Designing a nanobody against a bacterial DUF1330 protein

The starting design is a nanobody that rests, mainly through its CDR3 loop, against helices and strands of a bacterial DUF1330 domain-containing protein. All structures and outcomes here come from a computer model, and none is confirmed by experiment.

Target sequence: MGVIMRIIQQFDPAYEREFMALEKQFDALEKQRPDYPKGKRMQPISGGEPAHSLIWQYEFPDLETAYQTLNFFSGDDGHEDLFRQQVAFIRLVKIEFYKSLDF

Starting design: QVQLVESGGGLVQAGGSLRLSCAASGRTFSALNMAWFRQAPGKEREFVAAVFSNGRTDYADSVKGRFTISRDNAKNTVFLQMNSLKPEDTAVYYCAAIFGYFRVVAAGLYNYWGQGTQVTVSS

Predicted structure:
Amino acid sequence: MGVIMRIIQQFDPAYEREFMALEKQFDALEKQRPDYPKGKRMQPISGGEPAHSLIWQYEFPDLETAYQTLNFFSGDDGHEDLFRQQVAFIRLVKIEFYKSLDF
Amino acid sequence: QVQLVESGGGLVQAGGSLRLSCAASGRTFSALNMAWFRQAPGKEREFVAAVFSNGRTDYADSVKGRFTISRDNAKNTVFLQMNSLKPEDTAVYYCAAIFGYFRVVAAGLYNYWGQGTQVTVSS
Repeated sequence: MGVIMRIIQQFDPAYEREFMALEKQFDALEKQRPDYPKGKRMQPISGGEPAHSLIWQYEFPDLETAYQTLNFFSGDDGHEDLFRQQVAFIRLVKIEFYKSLDF
Repeated sequence: QVQLVESGGGLVQAGGSLRLSCAASGRTFSALNMAWFRQAPGKEREFVAAVFSNGRTDYADSVKGRFTISRDNAKNTVFLQMNSLKPEDTAVYYCAAIFGYFRVVAAGLYNYWGQGTQVTVSS
């Protein structure tokens, strides 16, 4: 049974261009590295998250693998260098885990 | 959800030591970045120390060499050993956590918080 992880970043609307420019660099890093999961990026149209949010989402085989991926992100200097720049534009980061249900 | 409970606060003379503990609920502890923040009356919360899910640590300049953060994943507990305490260390100390994604430490980024434990350092 799979686990979906969402990384939710609520950004300052005044800096949307700057936030998204850095997010494109994260996307490039993911595409260049076979060791990076290639998550789906979304913005809310409606729902519980503010409109100025970015959601990155990926499905893992289990929760342990999702946890290992988080540790990989925080241990990767390339990721951290980009995040240190992006954090200036972020109001909140949330990480959520969902069990995939198979009826 | 993650619930955090601090303990070990108290009154101590300058130059003394205290050890704070933070017990975390649930089975997610090994994936959490854990941190201590403190807040003195009339001041904003400030970062003290962090221990990341990968074991790496970070410290505020004001406490380097005096404070040591550690974690015991078997006991779901984070510790803050505070040595050579000064009156300016007087504050409510908060344990905080977020699932590891980054190493940046800022109070606004942490999702889970304890209720706090008072540390008072007398002259």

Numbering runs sequentially along each chain and follows no antibody scheme. In the binder's CDR3, Tyr101 lies among target Ile7, Leu70, Phe73, His79, Phe83 and Ile95. Binder Phe102 and Val104 also lean on target Phe83, binder Phe99 meets target Ile95 and Phe97, and binder Arg103 forms a salt bridge with target Asp77. CDR1 touches target Tyr67, and Ser53 in CDR2 hydrogen-bonds to target Asn71. This is our initial working design, replaced whenever another comes out ahead.

What happens with Ile98Tyr, in the binder's CDR3?

Prediction: The design comes out behind. Ile98 only grazes target Val93, and with tyrosine the model cannot place the binder reliably. The larger ring may not fit, but so faint a contact explains little.

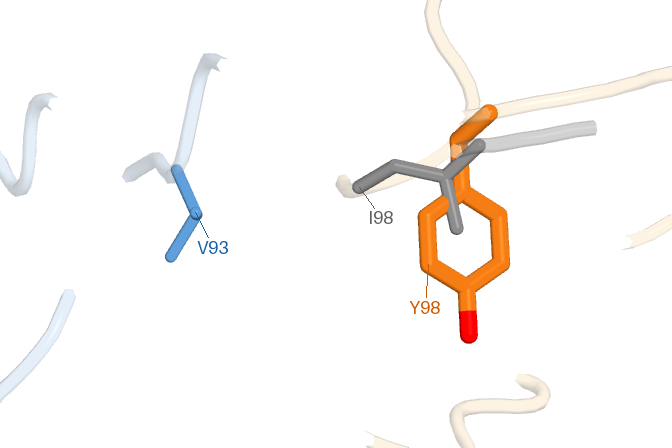
Ile98Tyr beside target Val93, with the old side chain gray, the new one orange and the target blue. The close-ups each come from a single predicted structure, whose polar contacts are dashed; a bond that most other predictions lack is treated as absent in the text.

And Leu109Trp, farther along the same loop?

Prediction: Predicted affinity is far lower. Leu109 sits just within reach of target Val87, Ile90 and Val93, and the tryptophan version has no dependable pose. A light contact, it seems, need not mean room for a rigid double ring.

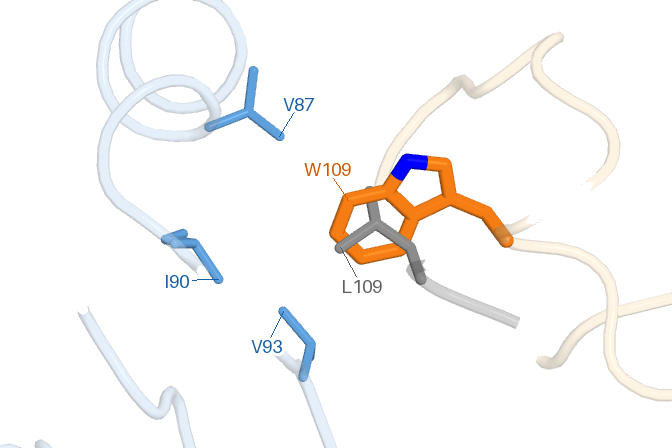
Leu109Trp with target Val87, Ile90 and Val93.

How does Gly100Trp+Tyr101Ser+Arg103Val fare in the middle of CDR3?

Prediction: It is far less likely to bind, by the model, which settles on no clear arrangement. Tryptophan adds bulk where glycine skims target Leu70 and Asn71, serine removes a well-surrounded ring, and valine cannot keep the salt bridge to target Asp77. Any of these could contribute.

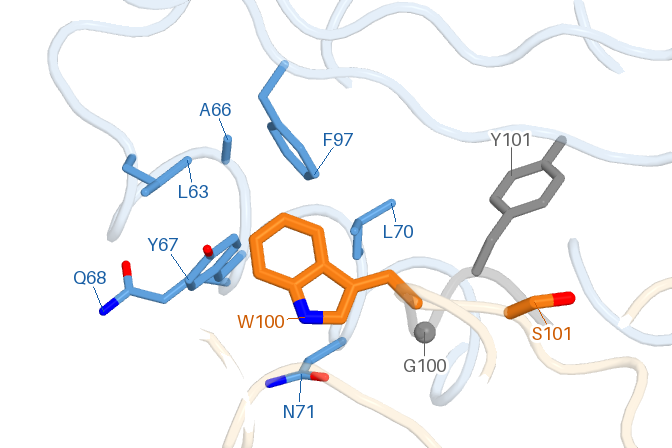
Gly100Trp and Tyr101Ser, laid onto the earlier design's pose, near target Tyr67, Leu70, Asn71 and Phe97.

What about a small polar side chain, Val104Ser?

Prediction: The design is predicted to bind more weakly. Valine rests against target Phe83, while serine leaves the binder's placement uncertain. A hydroxyl is probably a poor substitute for a nonpolar surface beside that ring.

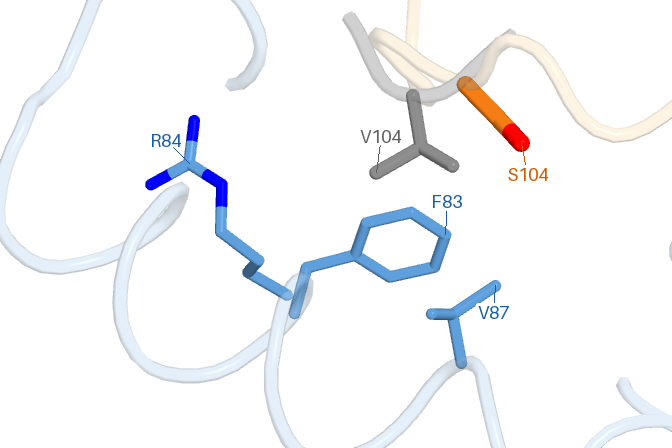
Val104Ser with target Phe83, Arg84 and Val87.

What does exchanging one aromatic for another, Phe99Trp, do?

Prediction: The mutation is predicted to be harmful. Phenylalanine lies against target Ile95 and Phe97, and tryptophan yields no trustworthy pose to compare with it. We still work from the starting sequence.

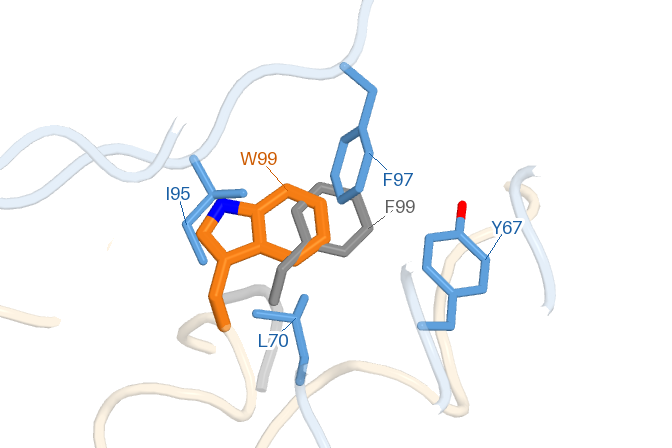
Phe99Trp with target Tyr67, Leu70, Ile95 and Phe97.

Where does Ala31Asn+Gly108Gln+Leu109Val, spanning CDR1 and CDR3, leave us?

Prediction: It comes out ahead and becomes the working design. Asn31 touches target Tyr67 as alanine does. Where glycine hardly reaches target Arg91, Gln108 lies along target Ile90 and Arg91, hydrogen-bonds to the backbone of Val87 and Ile90, and pairs its own backbone with that of Val93. Binder Val109 now meets target Phe83.

Elsewhere, binder Ile98 gains target Ile95, and binder Tyr101 trades target Phe73 and His79 for Val93 and a hydrogen bond to Gln9. The glutamine's bonds are an appealing explanation, but the mutations arrive together and none can take the credit alone.

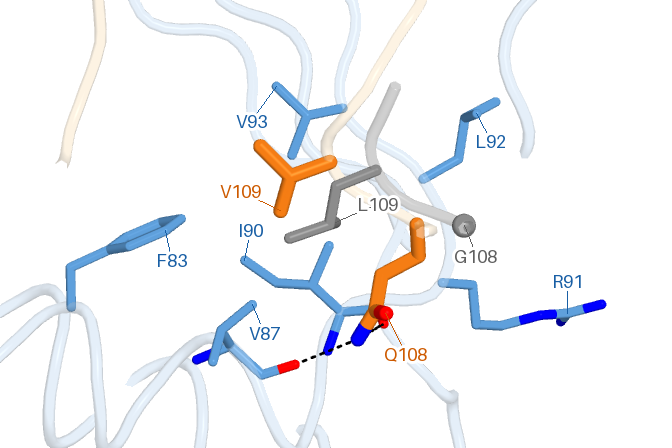
Gly108Gln and Leu109Val with target Phe83, Val87, Ile90, Arg91 and Val93.

How does Phe99Trp behave in this new setting?

Prediction: Predicted affinity is lower. Tryptophan keeps phenylalanine's current partners, target Tyr67 and Phe97, and adds Ile95. However, binder Phe102 loses target Phe73, His79 and Glu80, while binder Tyr101 picks up the first two and Leu70. This reshuffling may cost more than the added contact returns.

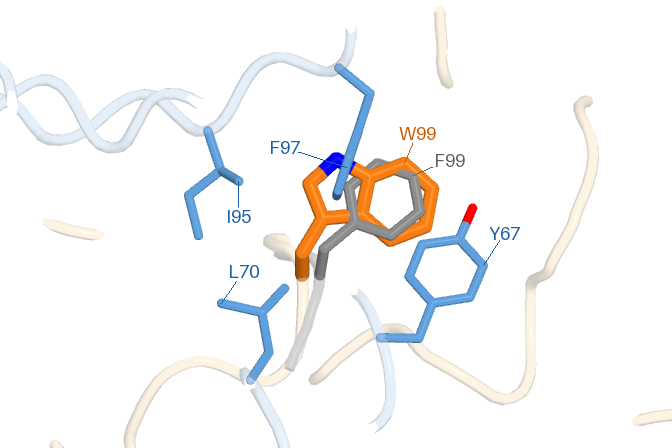
Phe99Trp among target Tyr67, Leu70, Ile95 and Phe97.

What follows from Phe102Ser, which trades a CDR3 ring for a hydroxyl?

Prediction: The design is predicted to bind far more tightly, and the mutation joins the working design. Phenylalanine contacts target Phe26, Phe73, His79, Glu80 and Phe83. Serine retains only the packing against Phe83 but hydrogen-bonds to Glu80, whose carboxylate is a natural partner for a hydroxyl.

Binder Tyr101 also gains target Leu70 and a backbone bond with Ser74, and binder Val104 reaches target Arg84, though binder Gln108 loses its bond to target Ile90. The small polar residue plausibly lets the loop seat better.

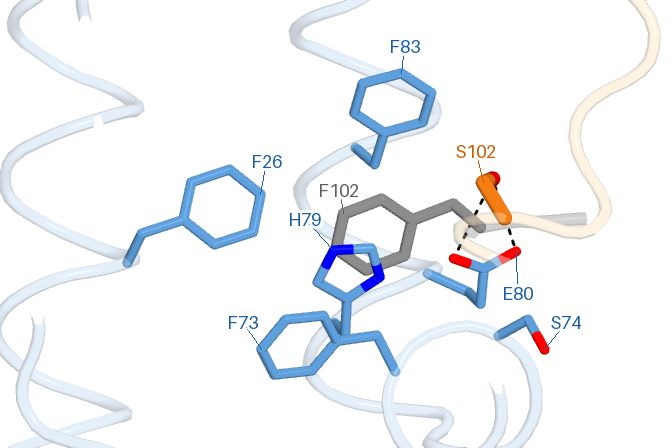
Phe102Ser with target Phe26, Phe73, Ser74, His79, Glu80 and Phe83.

What if Arg103Leu removes the charge next door?

Prediction: Predicted affinity is about unchanged, and arginine stays. Leucine replaces a hydrogen bond to the backbone of target Ser74 with simple packing, and binder Tyr101 loses its bond to target Gln9. The backbone bond from position 103 to target Glu80 survives, which may explain the tolerance.

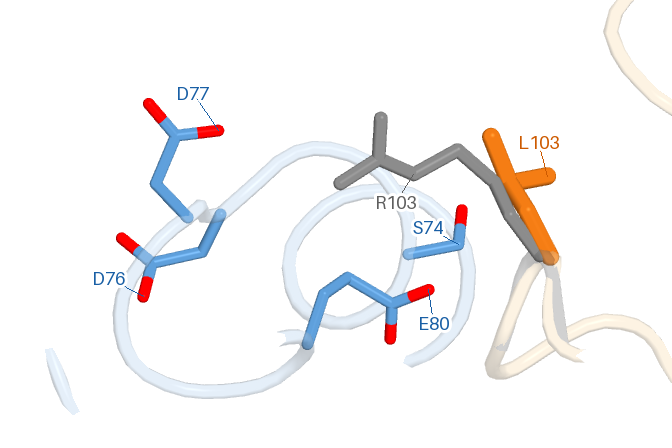
Arg103Leu with target Ser74, Asp76, Asp77 and Glu80.

How does Ser102Val compare?

Prediction: It comes out far behind. Valine still touches target Phe83 but has no hydroxyl to offer Glu80. With no other contact changing, that hydrogen bond looks important, although valine's branched shape may also matter.

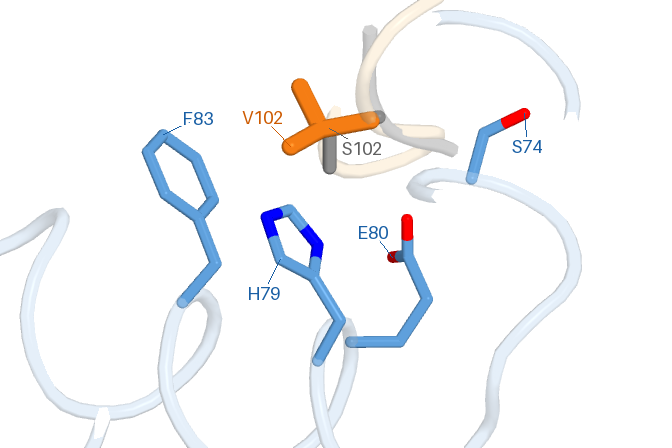
Ser102Val with target Ser74, His79, Glu80 and Phe83.

What should we expect of Ser53Trp+Tyr101Leu+Ser102Phe?

Prediction: The design is predicted to bind far more weakly. Trp53 exchanges the hydrogen bond to target Asn71 for packing there and a bond to Ser74. Binder Leu101 keeps several nonpolar partners and adds target Phe73, but loses Phe83, Val93 and the bonds to Gln9 and Ser74. Binder Phe102 gives up the bond to target Glu80. Earlier results make position 102 a suspect, without clearing the other mutations.

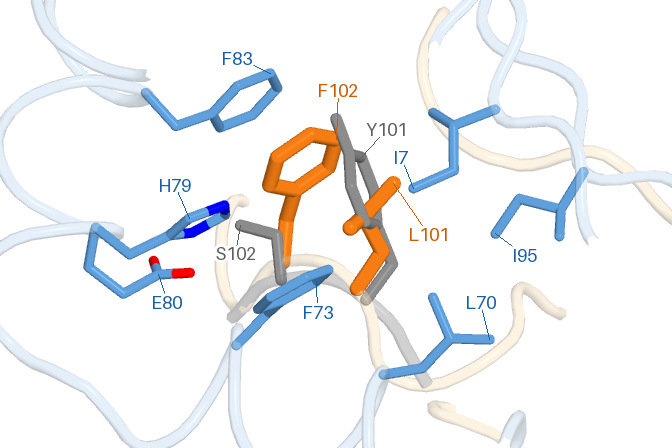
Tyr101Leu and Ser102Phe with target Ile7, Leu70, Phe73, His79, Glu80, Phe83 and Ile95.

And Ser53Trp by itself?

Prediction: It is predicted to be harmless but no help, so serine remains. Tryptophan leans on target Asn71 instead of hydrogen-bonding to it, and binder Tyr101 gains a backbone bond with target Leu70. This points to the CDR3 mutations as the likely source of the previous loss.

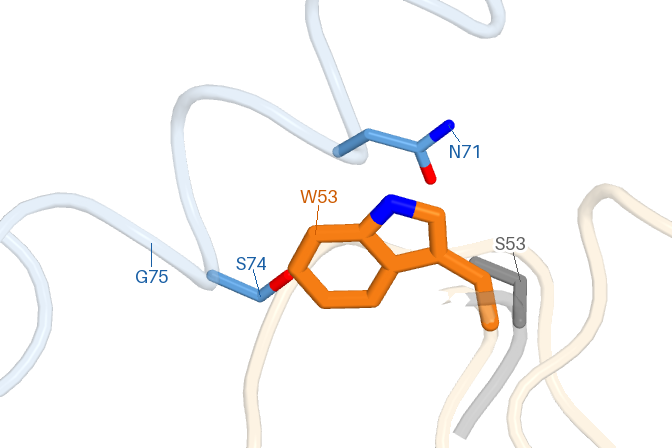
Ser53Trp with target Asn71, Ser74 and Gly75.

What comes of Ser53Asp+Tyr101Met+Val109Leu?

Prediction: The design is less likely to bind, by the model. Asp53 loses the bond to target Asn71. Binder Met101 keeps target Ile7, Phe83, Ile95 and the Ser74 backbone bond, but lets go of Leu70, Val93 and Gln9. Binder Leu109 adds target Val87 and Val93, while binder Gln108 stops packing against that Val87. A flexible methionine may fill the site less well than tyrosine, though its effect is not isolated.

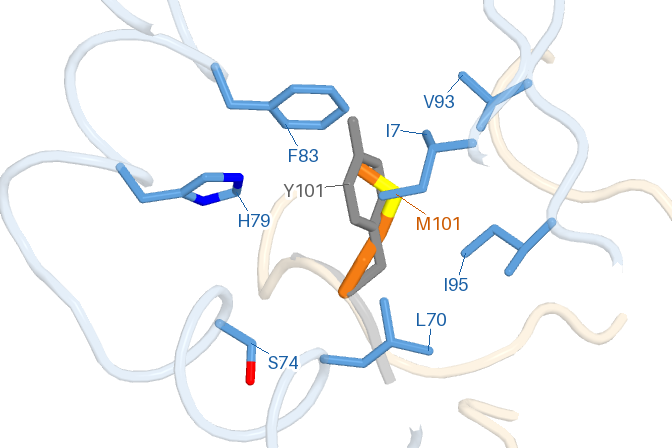
Tyr101Met with target Ile7, Leu70, Ser74, Phe83, Val93 and Ile95.

What happens with no side chain at all, Ser102Gly?

Prediction: Predicted affinity is far lower. Glycine loses both the bond to target Glu80 and the contact with Phe83. Its backbone bonds to target Ser74, while that of binder Tyr101 ceases to. Smallness alone therefore seems insufficient: of the residues tried here, only serine supplies a hydroxyl.

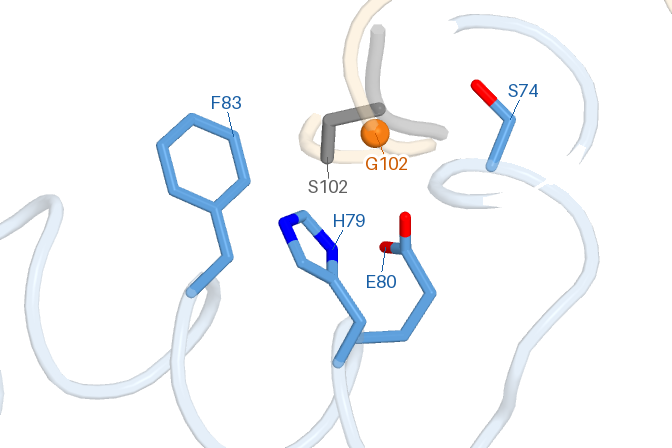
Ser102Gly with target Ser74, His79, Glu80 and Phe83.

How does Phe99Trp fare with serine at binder position 102?

Prediction: It comes out about level, and phenylalanine stays. Tryptophan again adds target Ile95, while the hydrogen bonds from binder Ser53 to target Asn71 and binder Tyr101 to target Gln9 disappear. Perhaps the earlier penalty fades because there is no longer a ring at 102 to displace.

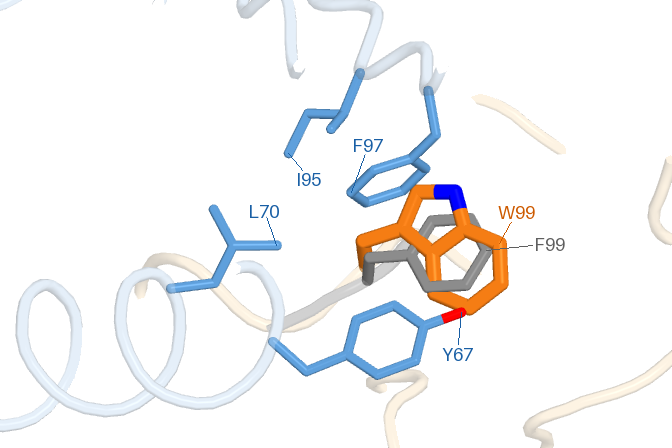
Phe99Trp beside target Tyr67, Leu70, Ile95 and Phe97.

What does lengthening a CDR3 amide by one carbon, Asn111Gln, do?

Prediction: The mutation is predicted to be helpful and is carried forward. Both residues lie against target Lys94, but glutamine also hydrogen-bonds to the backbone of Ile95. The extra reach probably permits that bond, which appears to outweigh the loss of the one between binder Tyr101 and target Gln9.

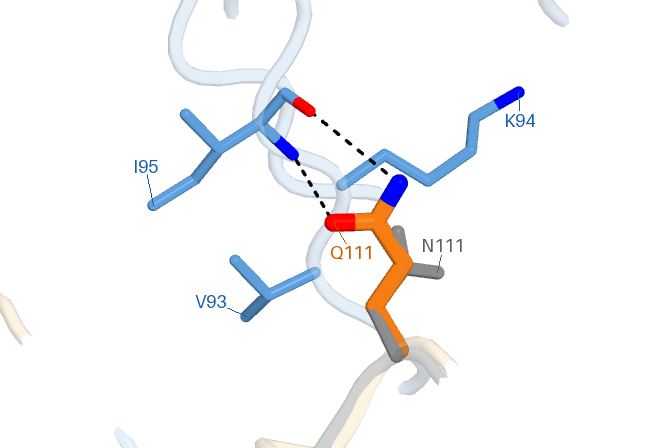
Asn111Gln with target Val93, Lys94 and Ile95.

The best design overall carries Ala31Asn+Phe102Ser+Gly108Gln+Leu109Val+Asn111Gln. It comes out far ahead of the start in the prediction, and its interface is modelled with confidence.

Final design: QVQLVESGGGLVQAGGSLRLSCAASGRTFSNLNMAWFRQAPGKEREFVAAVFSNGRTDYADSVKGRFTISRDNAKNTVFLQMNSLKPEDTAVYYCAAIFGYSRVVAAQVYQYWGQGTQVTVSS

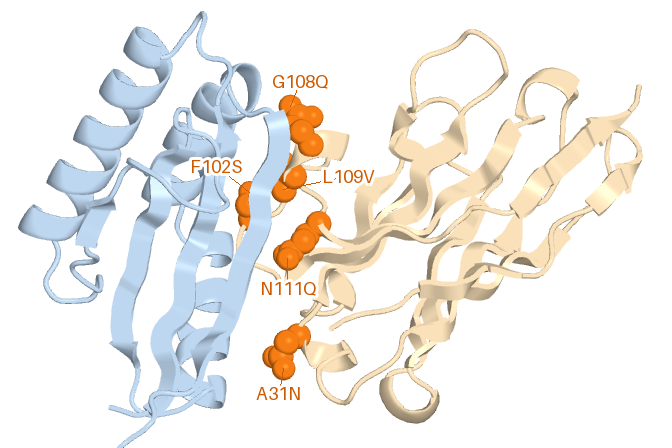
The whole final complex, with the target pale blue, the binder pale orange and the side chains that differ from the start as orange spheres.

So what does this target want from a binder? The predictions favor a CDR3 that combines nonpolar packing with well-placed hydrogen bonds. Binder Tyr101 sits among target Ile7, Leu70, Phe83, Val93 and Ile95, and every design replacing it falls behind, though always alongside other mutations. Around it, binder Ile98 and Phe99 cover target Val93, Ile95, Phe97 and Tyr67, while compact valines at 104 and 109 meet target Phe83.

The clearest polar preference is serine at binder position 102, bonded to target Glu80. Glutamine at 111 reaches the target's backbone, as does glutamine at 108, whose support comes only from a combined design. Binder positions 53 and 103 are more forgiving, accepting tryptophan and leucine respectively.

The predictions disfavor phenylalanine, valine or glycine at 102 and, in the starting design, bulky aromatics at 98 or 109 and serine at 104. Tryptophan at 99 is at best neutral. Across this surface, they reward a side chain's fit and hydrogen-bonding reach more consistently than added bulk.